# Side-chain replacements in a minibinder against NADH dehydrogenase assembly factor 3

The target was NADH dehydrogenase [ubiquinone] 1 alpha subcomplex assembly factor 3, from Alphaproteobacteria.

Target sequence: MVLDASPVLSFDKQYIQSYGDTGFKVSDKAYTTPIIVFPESIEKWVLDKENEFSIKNFNPLLELKNKPEILLLGCGKVAKLVPEEIRDIMRNQGIVVEPMGTGAACRTFNVLVLEERNVAAALLPIE

Starting minibinder: MSKAEKKFKMKVYFDFLGAFFETEEDYEKLKEKGEKAVAKHSPMMVKIFFKILKKYLKLKKEQ

All structures and outcomes here were predicted by computation, and none was measured at the bench.

## Trial 1: histidine in place of Lys9, tryptophan in place of Phe16

The starting design served as the first reference. On its first helix, Lys9 lay against target Leu114, and Phe16 against target Arg107, Thr108 and Val111. With both replaced, the binder was predicted to bind more weakly.

Both new side chains kept those partners, and the tryptophan added a hydrogen bond to target Thr108, so the contacts did not explain the loss. The larger ring may have fitted less comfortably, but either replacement could have been responsible.

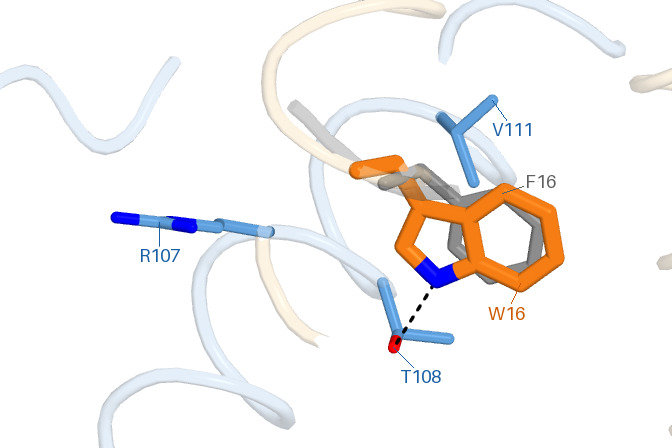
Tryptophan (orange) in place of Phe16 (gray), with target Arg107, Thr108 and Val111 (blue). Dashes in these pictures mark polar contacts in a single prediction; the discussion ignores those that don't recur across predictions.

## Trial 2: asparagine in place of Phe16, glutamine in place of His41, glutamate in place of Met44

The binder's Phe16 covered target Arg107, Thr108 and Val111, and Met44, on its second helix, met target Ile70 and Val96. His41, in the connecting loop, had no steady partner. The calculation strongly disfavored this variant and could not place it with confidence. Making two hydrophobic contact residues polar probably removed surface needed for docking.

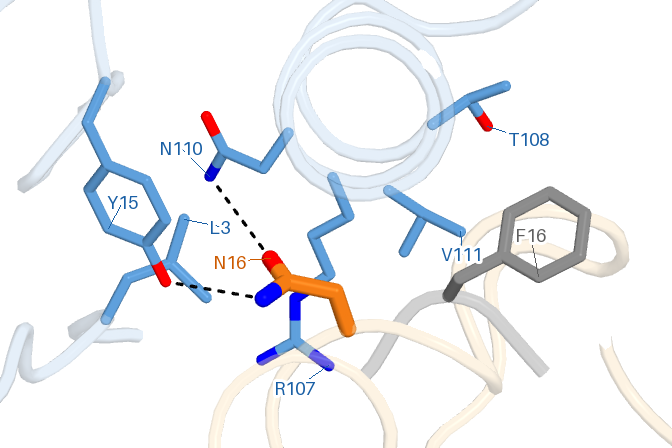
Asparagine in place of Phe16, with target residues including Arg107, Thr108 and Val111.

## Trial 3: methionine in place of Phe16, valine in place of Ile48, leucine in place of Ile52

The binder's Phe16 and Ile52 shared target Val111, with Ile52 also reaching target Glu115, while Ile48 touched target Leu112. Predicted binding was far worse, and no reliable pose emerged. All three replacements were hydrophobic, which suggested that shape mattered as well as greasiness.

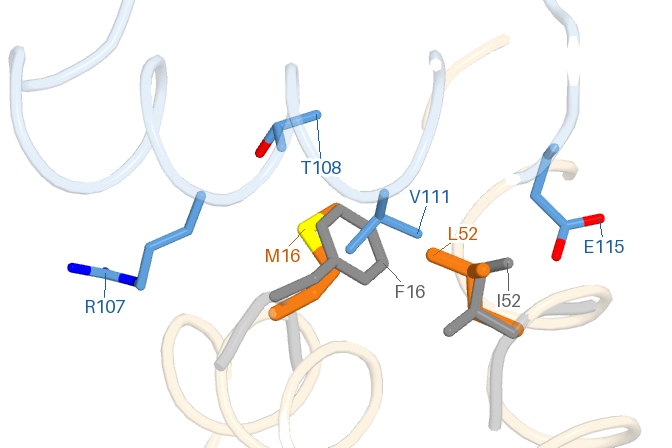
Methionine in place of Phe16 and leucine in place of Ile52, with target Arg107, Thr108, Val111 and Glu115.

## Trial 4: valine in place of Ile48

Here only the binder residue resting on target Leu112 was shortened. Predicted binding was essentially unchanged, and the reference stayed. Valine still reached that leucine, so the previous loss more likely involved binder positions 16 or 52.

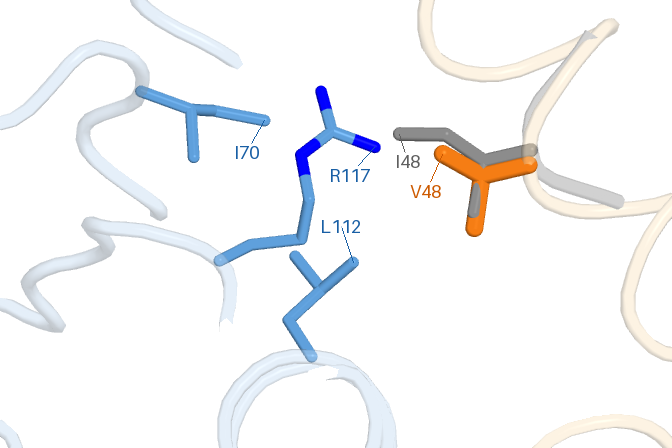
Valine in place of Ile48, with target Ile70, Leu112 and Arg117.

## Trial 5: glutamine in place of Gly18, lysine in place of Glu35, glutamate in place of Ala37

The binder's Gly18 only grazed target Arg107, and its two loop residues had no steady partners. The calculation was indifferent to this set, which was not kept. Glutamine likewise only brushed the arginine, and the loop's new charges presumably stayed in solvent.

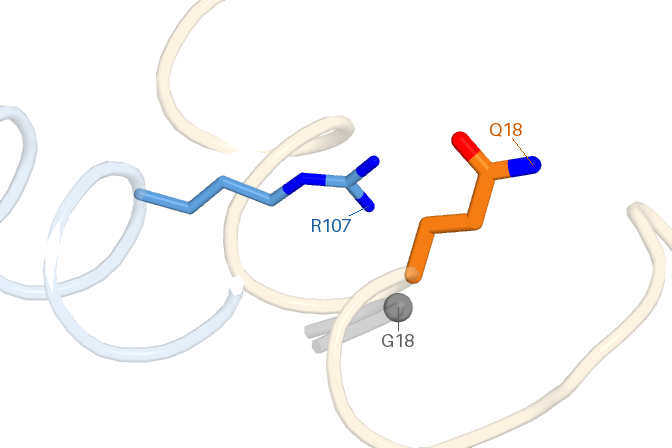
Glutamine in place of Gly18, with target Arg107.

## Trial 6: serine in place of Tyr13

Tyr13, on the binder's first helix, lay across target Val111 and Leu114 and hydrogen-bonded to target Glu115. The variant was predicted to bind much more weakly.

Serine made no lasting contact, and the pose shifted, separating binder Phe8 from target Val8 and Tyr15, and binder Lys9 from target Leu114. New contacts elsewhere did not compensate. The ring had probably provided both packing surface and the reach its hydroxyl needed.

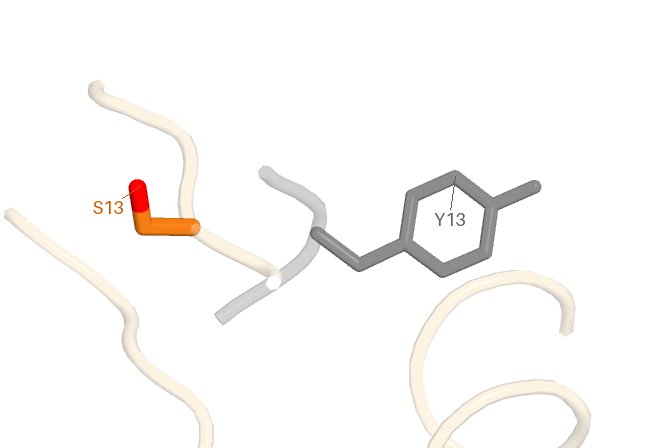
Serine in place of Tyr13, with the old binder superposed on the new pose.

## Trial 7: threonine in place of Gly18, isoleucine in place of Met45

The binder's Gly18 skimmed target Arg107, and Met45, on the second helix, leaned on target Glu98. The calculation favored this pair, and the variant became the reference.

Both positions kept their partners, while binder His41 now packed against target Glu98. Replacing flexible residues with branched ones may have steadied the helices, though neither replacement was tested alone.

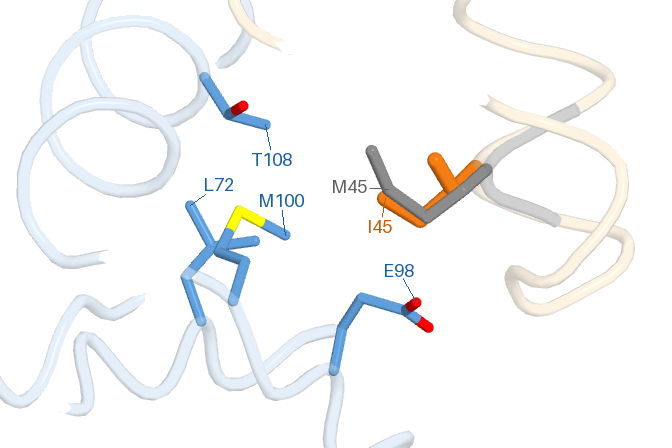
Isoleucine in place of Met45, with target Leu72, Glu98, Met100 and Thr108.

## Trial 8: glutamate in place of Lys29, glutamine in place of His41, threonine in place of Met44

In the new reference, Lys29 had no steady partner, His41 hydrogen-bonded to target Glu98, and Met44 touched target Ile70 and Val96. The variant was predicted to bind more tightly, and all three replacements were carried forward.

Binder Glu29 remained free, and Gln41 and Thr44 made only glancing contacts. Elsewhere, binder Thr18 gained a hydrogen bond to target Arg107, and binder Ile45 reached target Met100. The benefit may therefore have been indirect, although other contacts were lost.

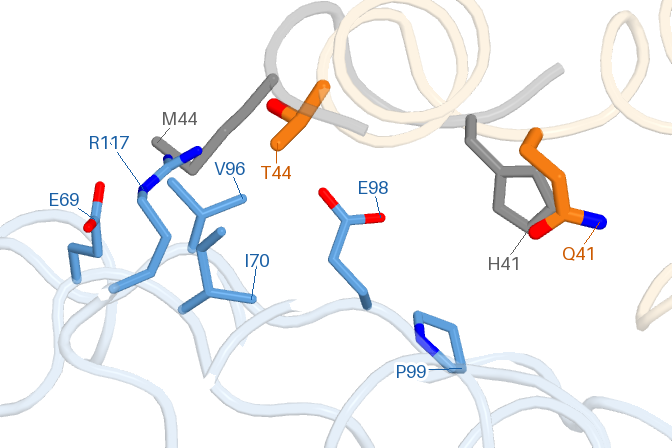
Threonine in place of Met44 and glutamine in place of His41, with target residues including Ile70, Val96, Glu98 and Pro99.

## Trial 9: leucine in place of Phe16

The binder's phenyl ring still spanned target Arg107, Thr108 and Val111. This single replacement was heavily disfavored by the calculation. Leucine kept the latter two partners but lost the arginine, and binder Phe20 left target Met100. A flat ring probably covered this stretch of target helix in a way that a shorter, branched side chain could not.

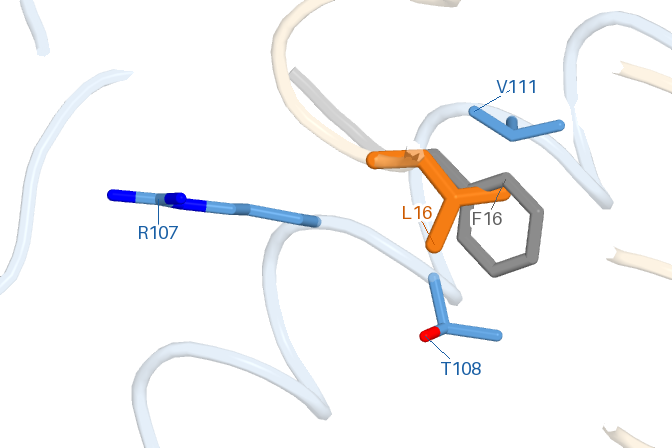
Leucine in place of Phe16, with target Arg107, Thr108 and Val111.

## Trial 10: glutamate in place of Ala4, asparagine in place of Lys7

Both residues sat near the binder's amino terminus without steady target contact. The variant was predicted to bind about as well as the reference and was set aside. Neither new side chain found a partner, which probably explained the tolerance.

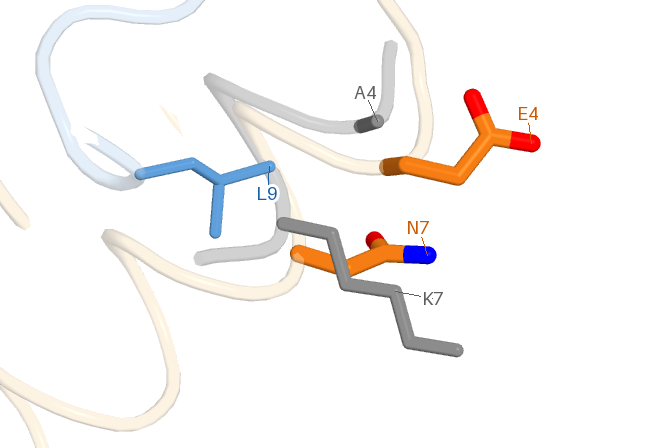
Glutamate in place of Ala4 and asparagine in place of Lys7, with target Leu9.

## Trial 11: glycine in place of Glu25

Glu25, farther along the binder's first helix, had no regular partner. The calculation showed no clear preference, so the reference stood. Glycine was equally unengaged, while binder Asp15 picked up target Leu3. Any loosening of the helix apparently mattered little.

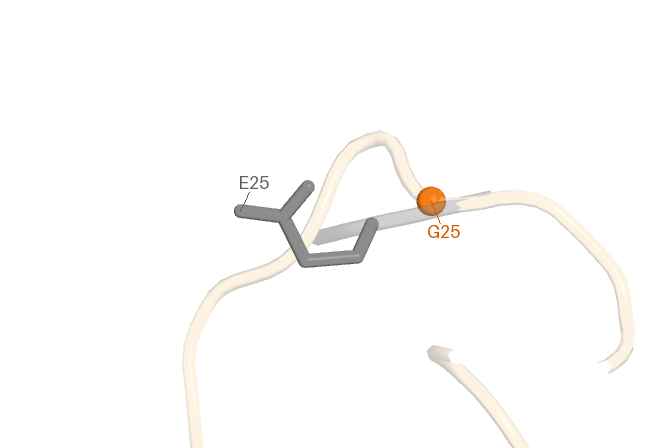
Glycine in place of the binder's Glu25.

## Trial 12: tyrosine in place of Phe49

Phe49, on the binder's second helix, made no consistent target contact. Predicted binding stayed level, and the replacement was dropped. Tyrosine found no partner either, so its hydroxyl presumably added nothing. Binder Phe20 lost target Met100 without evident cost.

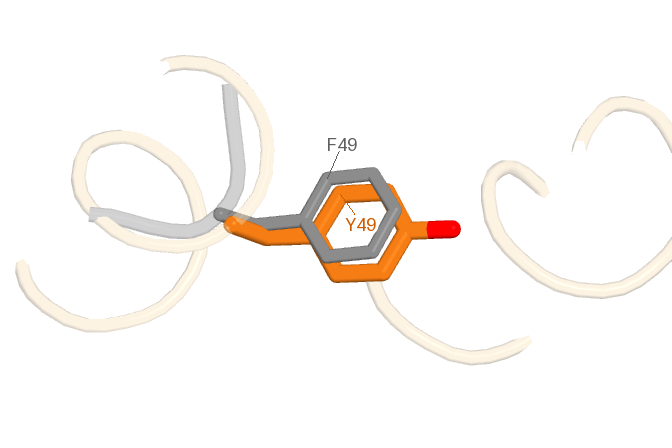
Tyrosine in place of the binder's Phe49.

## Trial 13: threonine in place of Tyr13, valine in place of Phe16

Together these binder rings touched target Arg107, Thr108, Val111, Leu114 and Glu115. Without them, the design was predicted to bind far worse and had no dependable pose. The short side chains probably could not cover the target helix, consistent with the earlier single replacements at both positions.

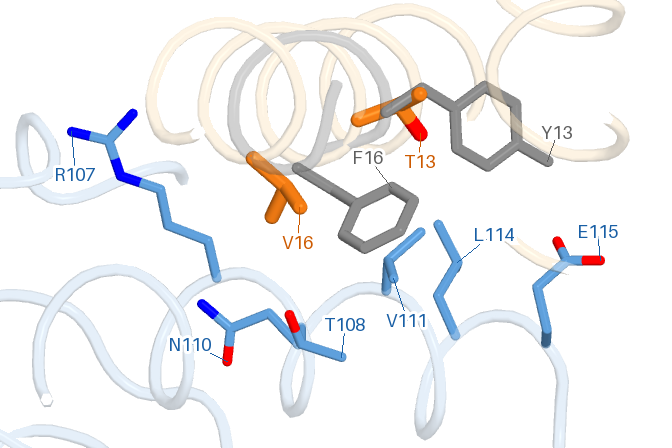
Threonine in place of Tyr13 and valine in place of Phe16, overlaid on the earlier pose, with target residues including Arg107, Val111 and Glu115.

## Trial 14: glutamate in place of both Ala4 and Tyr27

Neither binder residue steadily touched the target in this reference. The pair was neutral in the calculation and was not adopted. Binder Glu4 brushed target Leu9, and binder Glu27 stayed free. A new salt bridge between binder Glu25 and target Arg107 brought no net gain, perhaps because water competed for the charges.

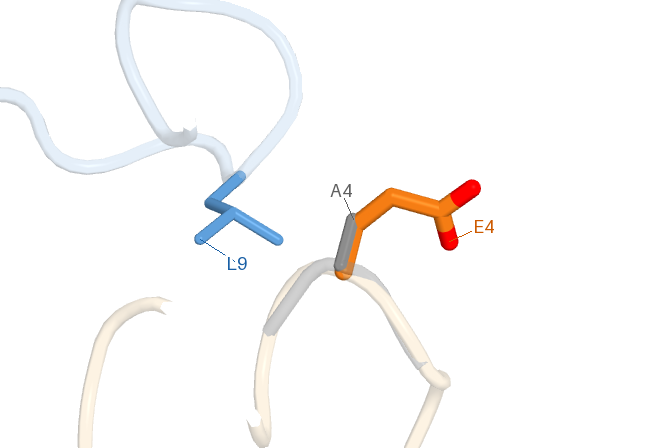
Glutamate in place of Ala4, with target Leu9.

## Trial 15: alanine in place of Glu24

Glu24, on the binder's first helix, also lacked a steady partner. The variant was predicted to bind better and became the reference.

Alanine made no steady contact itself, but the pose shifted. Binder Glu22 formed a salt bridge with target Arg107, while binder Thr23 and Asp26 reached target Met100 and Val78, respectively. In exchange, binder Tyr13 lost its hydrogen bond, and binder Phe16 and Phe20 left target Arg107 and Met100. Removing a charge, or adding a good helix former, may have encouraged this new seating.

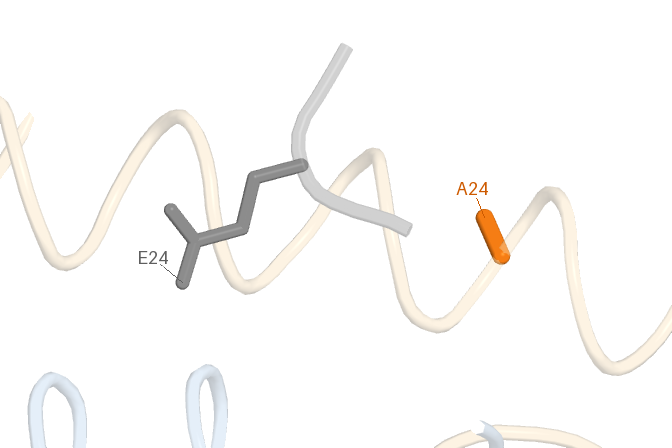
Alanine in place of Glu24, with the old binder superposed on the new pose.

## Trial 16: glutamate in place of Tyr27

Binder Tyr27 now rested on target Ala79 and hydrogen-bonded to the backbone of target Pro99. Replacing it weakened predicted binding.

Glutamate kept neither contact, and the pose shifted again, costing binder Glu22 and Thr23 their partners. The same replacement had been tolerated in trial 14, probably because the tyrosine then had no interface role to lose.

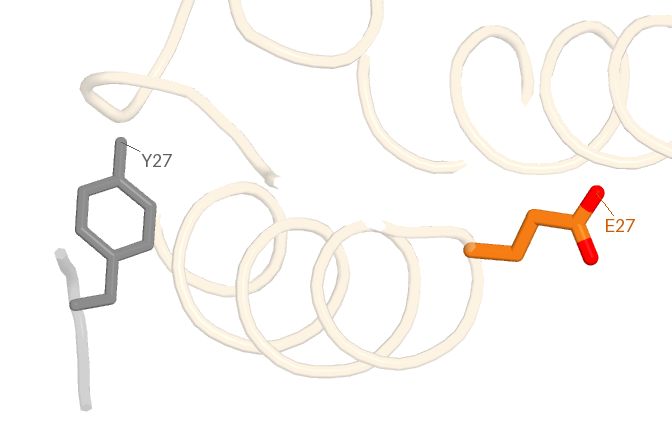
Glutamate in place of Tyr27, with the old binder overlaid on the new pose.

## Trial 17: glutamate in place of Ala4, asparagine in place of Lys7, glycine in place of Glu22

Of these binder residues, only Glu22 had a steady partner, through its salt bridge to target Arg107. Predicted binding was about the same, and the reference was retained.

Glycine merely grazed the arginine, and the other two stayed free. As the pose shifted, binder Thr23 and Asp26 lost contacts, but Tyr13 regained its hydrogen bond and Phe20 met target Met100 and Ala104. These exchanges may have cancelled out.

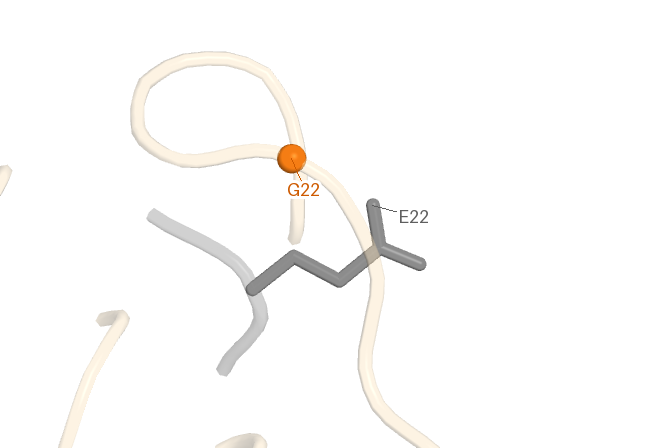
Glycine in place of Glu22, with the old binder superposed on the new pose.

## Trial 18: glutamate in place of Ala4, glycine in place of Glu25, asparagine in place of Lys40

None of these binder residues held a steady target contact. The calculation disfavored the combination.

The new residues were also unengaged, yet binder Glu22, Thr23 and Asp26 lost contacts while others formed, including binder Lys11 with target Asp4. Glycine, tolerated at position 25 earlier, might have loosened a segment that now met the target, but the contacts did not settle the cause.

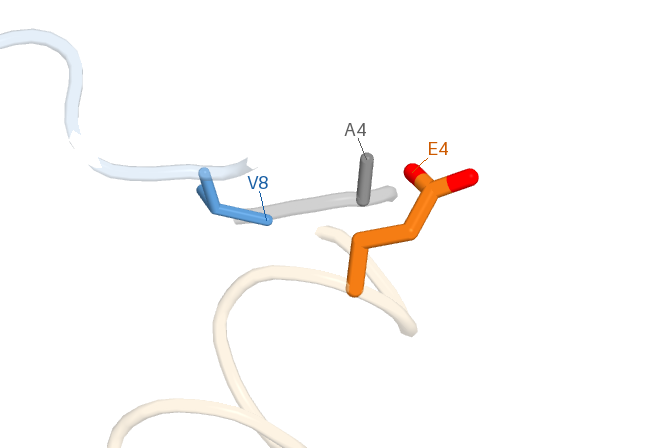
Glutamate in place of Ala4, with target Val8 and the old binder overlaid on the new pose.

## Trial 19: proline in place of Thr23, leucine in place of Lys33

On the binder's first helix, Thr23 touched target Met100, while Lys33 had no steady partner. This variant was predicted to bind worse.

Neither new residue engaged the target, and in the shifted pose binder Asp26 left target Val78 and Ala79. Proline cannot donate a backbone hydrogen bond and may have distorted the helix, though its effect was not separated from the leucine's.

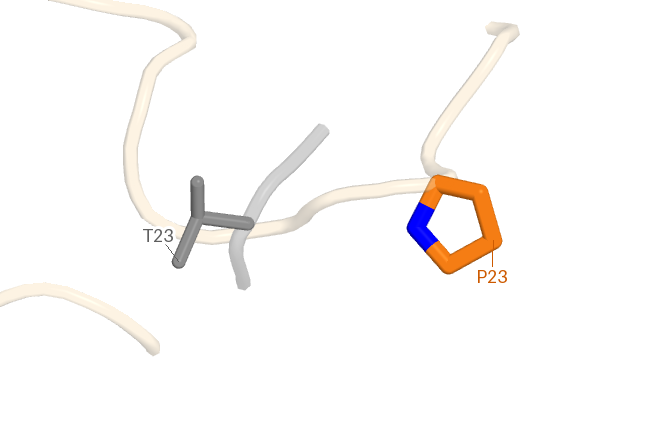
Proline in place of Thr23, with the old binder superposed on the new pose.

## The final design

The best design came from trial 15 and was predicted to bind far more tightly than the start, with a confidently modelled interface. It carried Thr18 and Ile45 from trial 7, Glu29, Gln41 and Thr44 from trial 8, and Ala24.

Final sequence: MSKAEKKFKMKVYFDFLTAFFETAEDYEELKEKGEKAVAKQSPTIVKIFFKILKKYLKLKKEQ

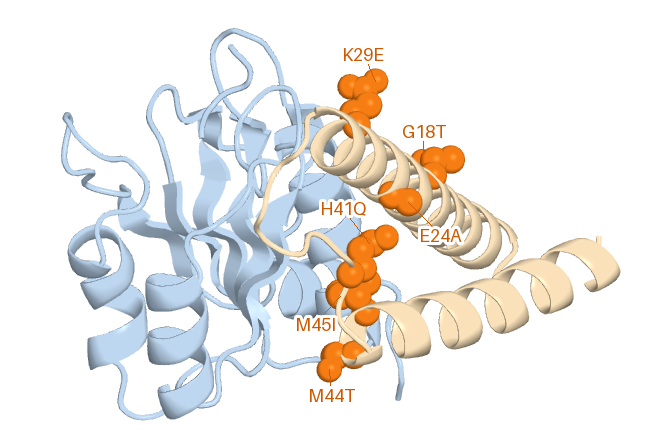
The final complex, with the target pale blue, the binder pale orange and the replaced side chains as orange spheres.

## What the target wanted from a binder

Above all, the predictions favored tyrosine at binder position 13 and phenylalanine at 16, lying with Val12 against the target helix around Thr108, Val111 and Leu114. Every variant that altered either ring was disfavored. On the binder's second helix, hydrophobic residues at 48 and 52 met target Leu112 and Val111, with valine sufficient at 48, while binder Lys51 and Lys55 paired with target Glu115.

The calculation also favored alanine at binder position 24, and with it a pose that brought binder Thr23, Asp26 and Tyr27 onto the target loops around Ala79 and Met100. Branched residues at binder positions 18, 44 and 45 were favored only as parts of combined replacements.

The predictions argued against shrinking the two central rings and, in the final pose, against glutamate at 27, with more tentative warnings about proline at 23 and glycine at 25. An extra hydrogen bond or salt bridge was no guarantee of tighter predicted binding.